Biochemist: The target is a response regulator receiver domain-containing protein from Actinomycetes, possibly just one domain of it. The site combines helix faces with neighboring loops, and the binder is a 92-residue helical minibinder.

The target sequence is MATVLIVEDDPLIASFIQKALVRRGHDVEWVQTGKAALDRIDKTGVDLQLLDLGLPDIDGLDVLRQLKERGDQTPVIVITSRSDPVDRSKAESFGVKAYLTKPFPLADLFALVDAAL

The starting binder is DEEEEMELLADYLKFLNAEIQRALARAMRELAEGEIDDEEALERARRAVDRFEELLEEAIEFFFPDSSRGEKREALRKVFRWLAEEARRRAQ

How do they meet?

Structural biologist: All structures and binding outcomes here are computed predictions, not measurements. The binder's first two helices cover a hydrophobic patch including target Ile13, Phe16 and Pro103 through Leu106, bordered by charged residues such as Asp10, Lys19 and Arg23.

Biochemist: The first round is Glu58→Val/Phe62→Val. Glu58 rests on target Pro105, and Phe62 on target Leu106, Ala107 and Phe110. What happens?

Structural biologist: It scores below the start, which remains the running best. Val58 only grazes Pro105 and Val62 keeps just Ala107, so valine is probably too short here.

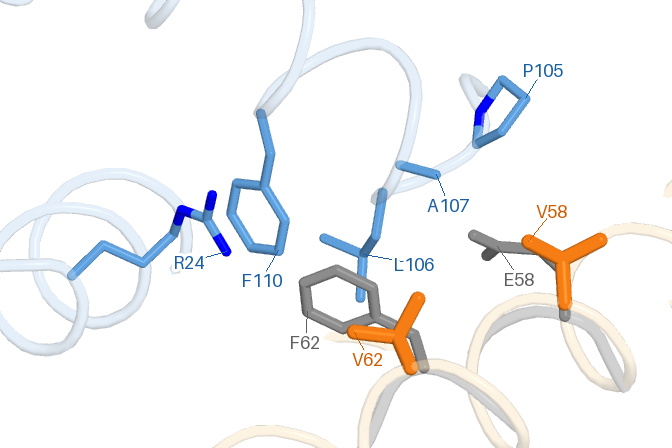
Glu58→Val/Phe62→Val near target Pro105, Leu106, Ala107 and Phe110, with old side chains gray, new ones orange and target residues blue. These views use one predicted model apiece and draw its polar contacts as dashes; the text follows the consensus of the predictions, so the two can differ.

Biochemist: What about Phe63→Leu/Ala75→Ile? Phe63 touches target Leu106, while Ala75, in the third helix, has no stable target contact.

Structural biologist: The calculation favors it, making it the running best. Leu63 keeps Leu106, binder Ala59 now reaches it too, and Ile75 stays off the target. Binder Glu19 loses a hydrogen bond to target Ser81. The helix may seat more snugly, but neither mutation can be credited alone.

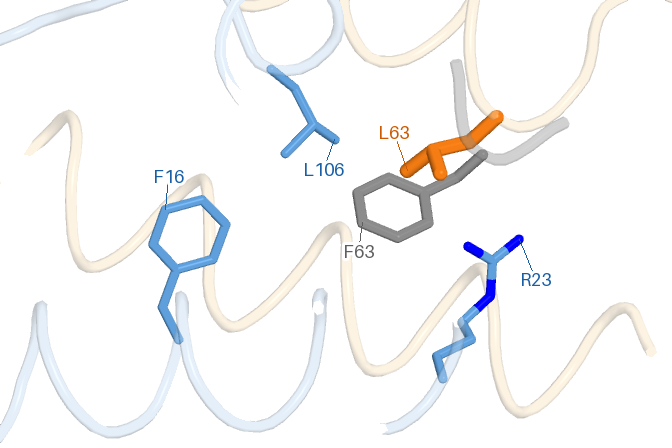
Phe63→Leu with target Phe16, Arg23 and Leu106.

Biochemist: Next is Leu16→Ile/Glu19→Asp. Leu16 brushes target Pro103, and Glu19 lies against target Lys102 and Pro103.

Structural biologist: This is predicted to diminish binding and is dropped. Ile16 still only brushes Pro103, Asp19 loses Lys102, and binder Arg22 loses its salt bridge to target Asp10. Those losses seem to outweigh binder Glu58's new contacts, including hydrogen bonds to the target backbone.

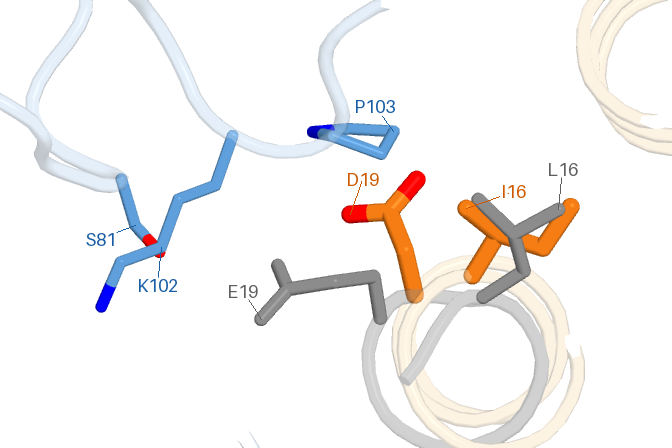
Leu16→Ile/Glu19→Asp beside target Ser81, Lys102 and Pro103.

Biochemist: And Leu8→Val/Phe15→Asp? Leu8 contacts target Phe16, Ala20 and Phe110. Phe15 sits among target Ile13, Phe16, Lys102, Pro103 and Phe104.

Structural biologist: It scores far below the running best, and the model cannot place it reliably. Burying a carboxylate in that greasy pocket would be costly, though shortening Leu8 may contribute.

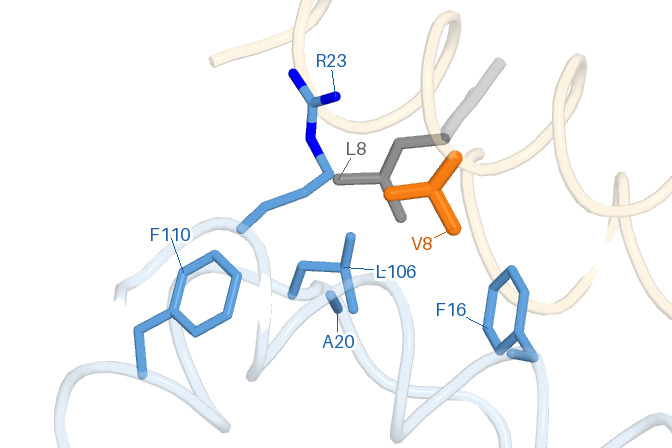
Leu8→Val near target Phe16, Ala20 and Phe110.

Biochemist: Take Lys14→Arg/Glu19→Tyr/Phe62→Trp. Lys14 touches target Leu12, Glu19 target Lys102 and Pro103, and Phe62 target Leu106, Ala107 and Phe110.

Structural biologist: The calculation disfavors it, so it is set aside. Yet all those contacts persist, Tyr19 hydrogen-bonds to target Ser81, Trp62 adds target Arg24, and binder Arg51 bonds to Pro103's backbone. The contacts don't explain this result.

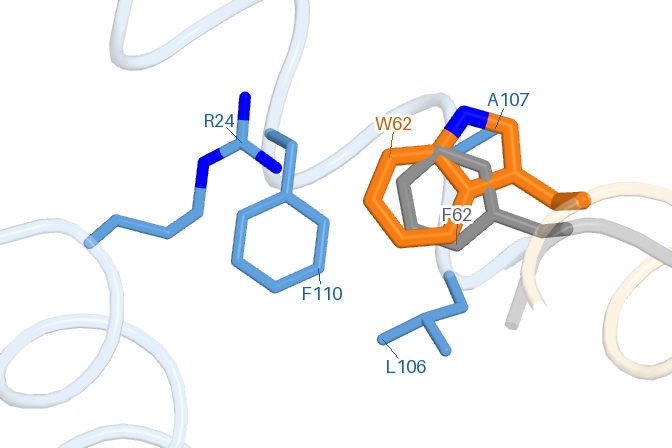
Phe62→Trp with target Arg24, Leu106, Ala107 and Phe110.

Biochemist: How does Glu5→Asp/Lys14→Glu/Glu61→Asp fare? Glu5 forms a salt bridge with target Arg23, Lys14 touches target Leu12, and Glu61 has no lasting partner.

Structural biologist: It scores level, so the running best stands. Asp5 hardly reaches Arg23, Glu14 still touches Leu12, and Asp61 stays free. Neither that bridge nor the charge at binder position 14 appears essential.

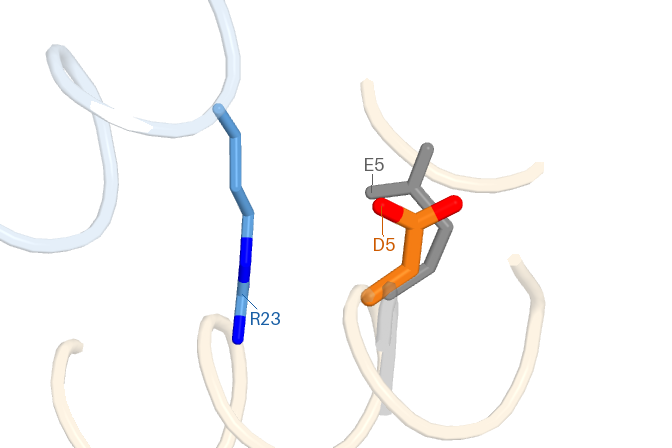
Glu5→Asp beside target Arg23.

Biochemist: Then Glu7→Phe/Tyr12→Lys. Glu7 now has no consistent target contact. Tyr12 lies against target Phe16 and Leu106 and hydrogen-bonds to the backbone of target Phe104 and Leu106.

Structural biologist: By the model, it is far less likely to bind, with no dependable pose, and is discarded. Tyrosine offers a ring for packing and a hydroxyl for the backbone. Losing that combination is the likelier cause, though Phe7 isn't cleared.

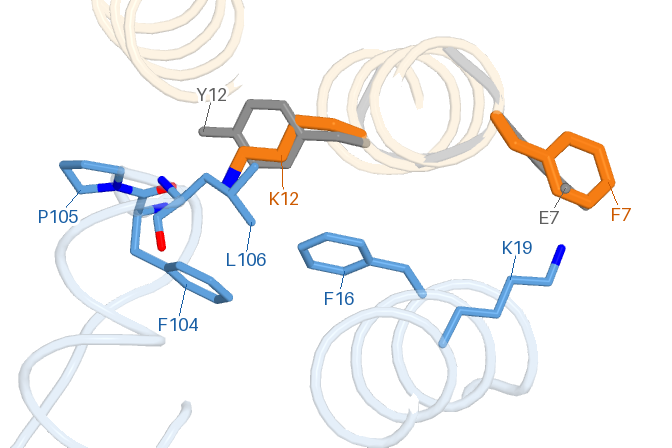
Glu7→Phe/Tyr12→Lys laid onto the earlier pose, near target Phe16, Lys19, Phe104 and Leu106.

Biochemist: What of Glu5→Arg/Glu7→Asn/Leu8→Ile? Glu5 pairs with target Arg23, Glu7 is free, and Leu8 meets target Phe16, Ala20 and Phe110.

Structural biologist: It is predicted to be harmless, but isn't kept. Arg5 lies against the like-charged Arg23, Asn7 skims target Lys19, and Ile8 touches Lys19 and Ala20. Binder Arg22 loses target Asp10, while binder Asp1 pairs with Arg23 and Asp11 bonds to target Ser15, perhaps compensating.

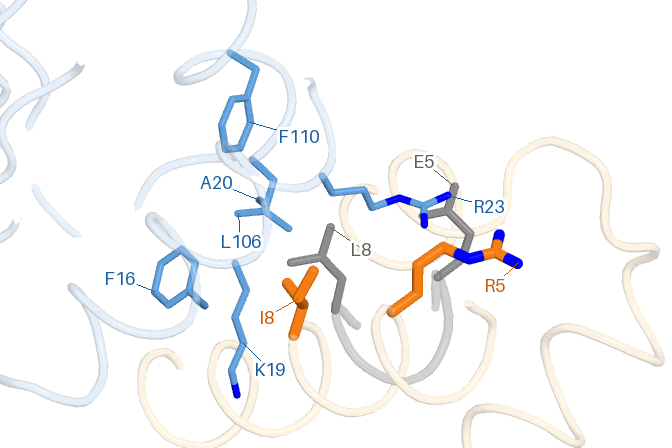
Glu5→Arg/Leu8→Ile with target Phe16, Lys19, Ala20 and Arg23.

Biochemist: Now Glu19→Met/Glu58→Leu. Glu19 contacts target Lys102 and Pro103, and Glu58 just grazes target Pro105.

Structural biologist: The pair is predicted to boost binding and becomes the running best. Met19 keeps both partners and adds target Ile13, while Leu58 settles on Pro105. Nonpolar chains with enough reach plausibly suit these surfaces better than carboxylates, even though binder Arg22 now sits near the like-charged Lys102.

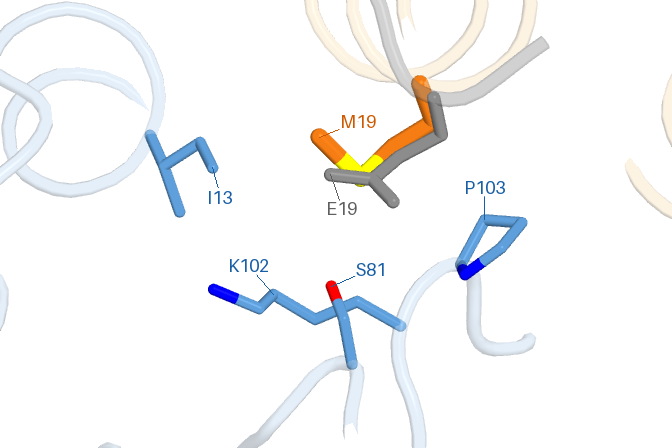
Glu19→Met with target Ile13, Lys102 and Pro103.

Biochemist: And Tyr12→Arg/Met19→Phe? Tyr12 meets target Phe16, Leu106 and the Phe104 backbone. Met19 meets target Ile13, Lys102 and Pro103.

Structural biologist: The calculation strongly disfavors it and finds no convincing pose, so nothing carries forward. Both rounds putting a positive charge at binder position 12 end this way, implicating the loss of tyrosine, although Phe19 could also fit badly.

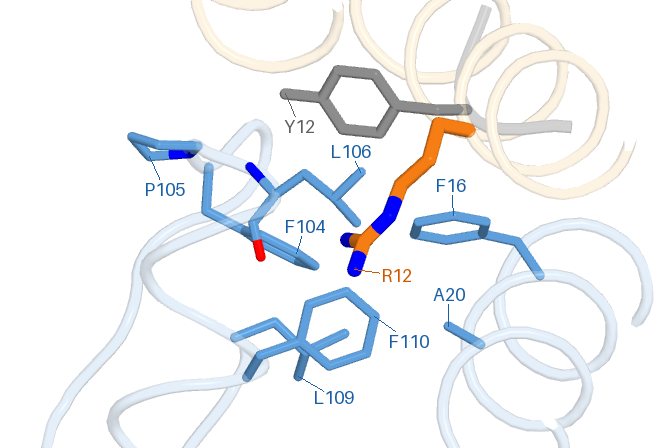
Tyr12→Arg laid onto the earlier pose, among target Phe16, Phe104 and Leu106.

Biochemist: Consider Ala18→Leu/Met19→Ile. Ala18 touches target Leu12, and Met19 target Ile13, Lys102 and Pro103.

Structural biologist: Predicted binding is about unchanged, and the running best stays. Leu18 adds Ile13 as Ile19 gives it up, so the two may cancel.

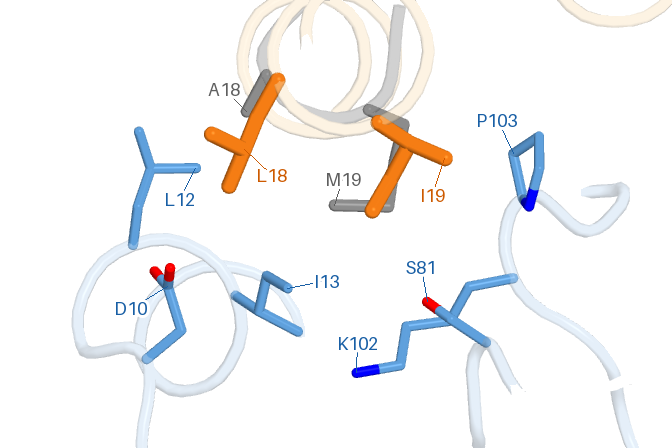
Ala18→Leu/Met19→Ile near target Leu12, Ile13, Lys102 and Pro103.

Biochemist: What about Glu5→Ser/Asp11→Glu/Ala18→Leu? Glu5 now only brushes target Arg23, Asp11 forms a salt bridge with target Lys19, and Ala18 touches target Leu12.

Structural biologist: This scores above the running best and replaces it. Ser5 hydrogen-bonds to Arg23, though binder Glu4, Glu7 and Leu8 let go of it. Glu11 trades the bridge for a hydrogen bond to target Ser15 and packing against target Phe16 and Lys19. Leu18 covers Leu12 and target Ile13, this time with Met19 retained. Fuller coverage of that target helix may explain the gain, but no mutation is isolated.

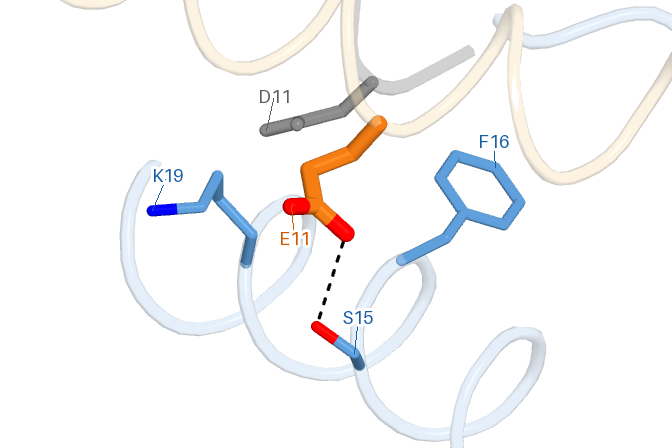
Asp11→Glu with target Ser15, Phe16 and Lys19.

Biochemist: Next, Gln21→Asp/Glu43→Arg, where neither residue holds onto the target.

Structural biologist: The calculation is indifferent, and they aren't adopted. Both replacements also stay off the interface, which probably explains it.

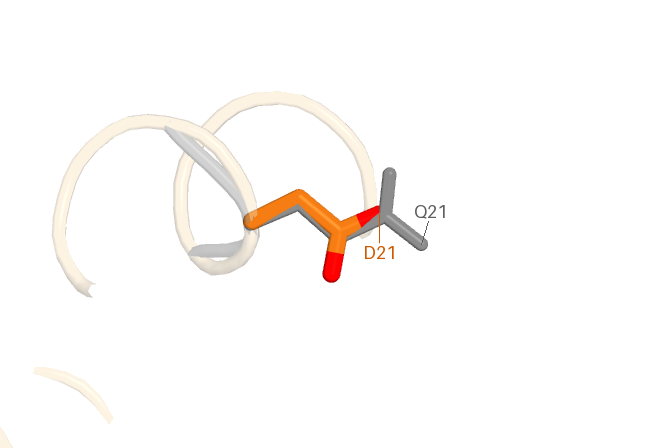
Gln21→Asp, with no target residue close enough to draw.

Biochemist: And Phe62→Leu/Asp66→Asn? Phe62 covers target Leu106, Ala107 and Phe110, while Asp66, in a loop, has no regular partner.

Structural biologist: It ties with the running best in the calculation and isn't retained. Leu62 keeps all those partners and Asn66 stays free, although binder Leu8 loses Phe110 and Ala59 loses Leu106. Reach seems to matter more at binder position 62 than aromaticity.

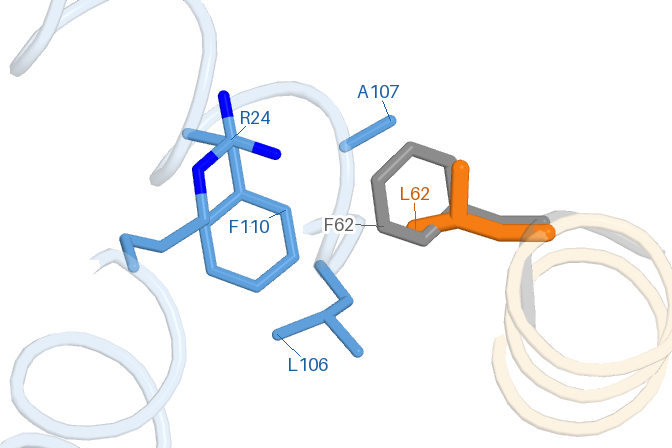
Phe62→Leu against target Leu106, Ala107 and Phe110.

Biochemist: How about Leu8→Asn/Arg22→Met? Leu8 nestles among target Phe16, Lys19, Ala20, Leu106 and Phe110. Arg22 bridges to target Asp10, near target Lys102.

Structural biologist: This is predicted to be harmful and is dropped. Asn8 keeps none of that packing, hydrogen-bonding to target Arg23 instead, and Met22 leaves the target. Binder Ser5 and Glu11 lose their hydrogen bonds, while Glu7 and Glu11 gain salt bridges. Those probably cannot replace leucine's hydrophobic burial, though Arg22's loss may count too.

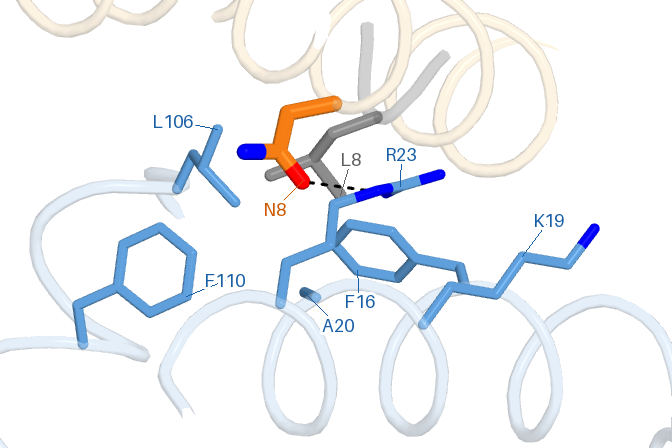
Leu8→Asn near target Phe16, Ala20, Arg23 and Phe110.

Biochemist: Then Phe15→Glu/Arg51→Tyr. Phe15 fills the space among target Ile13, Phe16 and Lys102 through Phe104. Arg51 skims target Pro103 through Pro105.

Structural biologist: It scores far below the running best, which stays. The binder takes a different pose, with Glu15 meeting target Leu12, Ser15 and Lys19, and Tyr51 meeting target Asp10 and Leu12. As with aspartate, the pocket apparently cannot accommodate an acid.

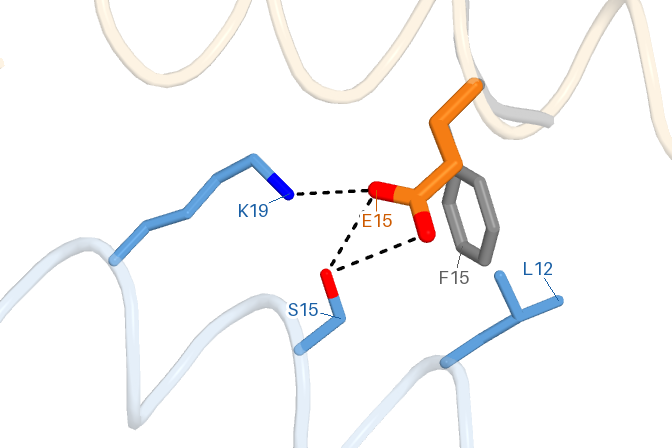
Phe15→Glu near target Leu12, Ser15 and Lys19, with the old binder laid onto the new pose.

Biochemist: What does Arg51→Tyr/Arg69→Pro do? Arg51 lightly touches target Pro103 through Pro105, and Arg69 has no steady partner.

Structural biologist: By the model, it is about equally likely to bind, so the running best holds. Tyr51 rests on Pro103, and Pro69 stays off the target. That points to Phe15→Glu as the previous round's problem.

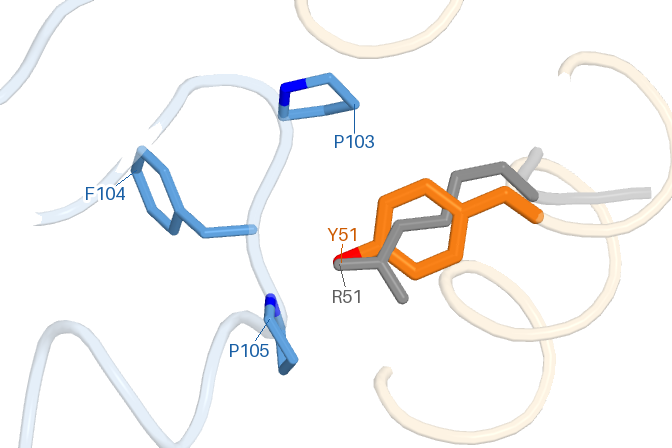
Arg51→Tyr beside target Pro103, Phe104 and Pro105.

Biochemist: And Ser5→Asp/Met19→Ile/Leu58→Met? Ser5 bonds to target Arg23, Met19 touches target Ile13, Lys102 and Pro103, and Leu58 touches target Pro105.

Structural biologist: The set is predicted to be neutral and isn't kept. Asp5 forms a salt bridge with Arg23, Ile19 loses only Ile13, and Met58 holds Pro105. These look like near-equivalent substitutes.

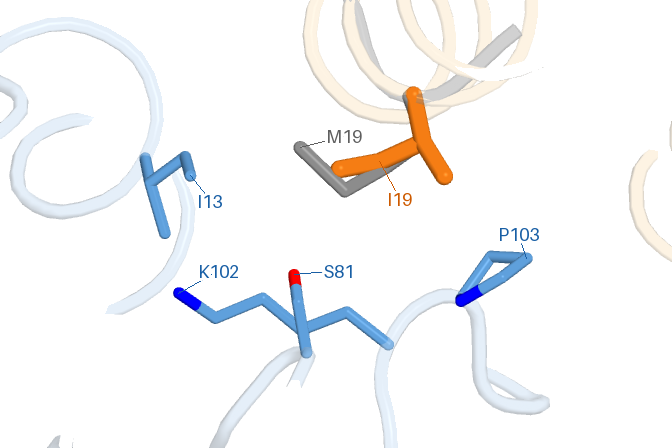
Met19→Ile with target Ile13, Lys102 and Pro103.

Biochemist: What about Arg51→Tyr/Arg90→Met? Arg51 brushes target Pro103 through Pro105, and Arg90 makes no lasting target contact.

Structural biologist: It scores alongside the running best without displacing it. Tyr51 again lies on Pro103 and Met90 stays away, so that peripheral packing seems to add little.

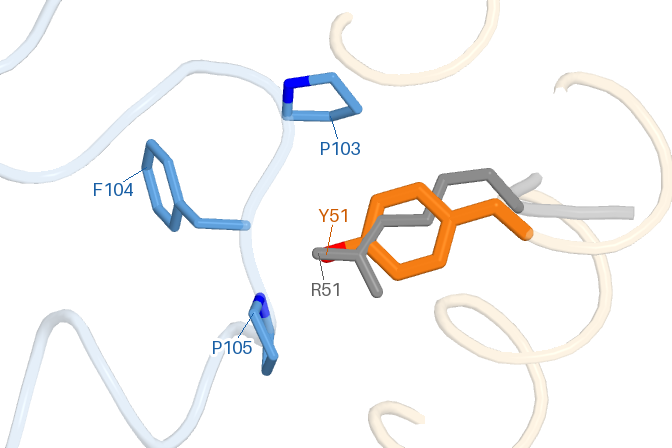
Arg51→Tyr near target Pro103 and Pro105.

Biochemist: Which design is best overall?

Structural biologist: The one carrying Glu5→Ser/Asp11→Glu/Ala18→Leu/Glu19→Met/Glu58→Leu/Phe63→Leu/Ala75→Ile. It scores far above the start, with a confidently predicted interface.

Its sequence is DEEESMELLAEYLKFLNLMIQRALARAMRELAEGEIDDEEALERARRAVDRFEELLELAIEFLFPDSSRGEKREILRKVFRWLAEEARRRAQ

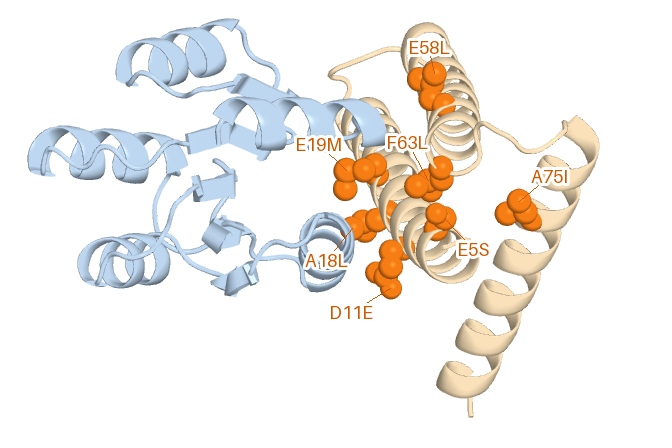
The final complex, target pale blue and binder pale orange, with side chains that differ from the start as orange spheres.

Biochemist: So what does this target want from a binder?

Structural biologist: The predictions favor a hydrophobic center built on the binder's first helix: Phe15 between target Ile13, Phe16 and the Lys102 to Phe104 loop, Tyr12 packing on target Phe16 and Leu106 while bonding to the loop backbone, and Leu8 over target Phe16, Ala20 and Phe110.

Around that, they favor aliphatic chains with reach: Leu18 and Met19 over target Ile13, leucine or methionine at position 58 on target Pro105, and Leu63 on target Leu106. Position 62 takes phenylalanine or leucine. At the rim, Glu11 suits target Ser15 and Lys19, and Arg22 pairs with target Asp10, while binder positions 5, 14 and 51 are tolerant.

Above all, the predictions argue against a charge at binder position 12 or 15. Designs with asparagine at 8, aspartate or an aromatic at 19, or valines at 58 and 62 are also disfavored, though each of those mutations comes with others that may share the blame.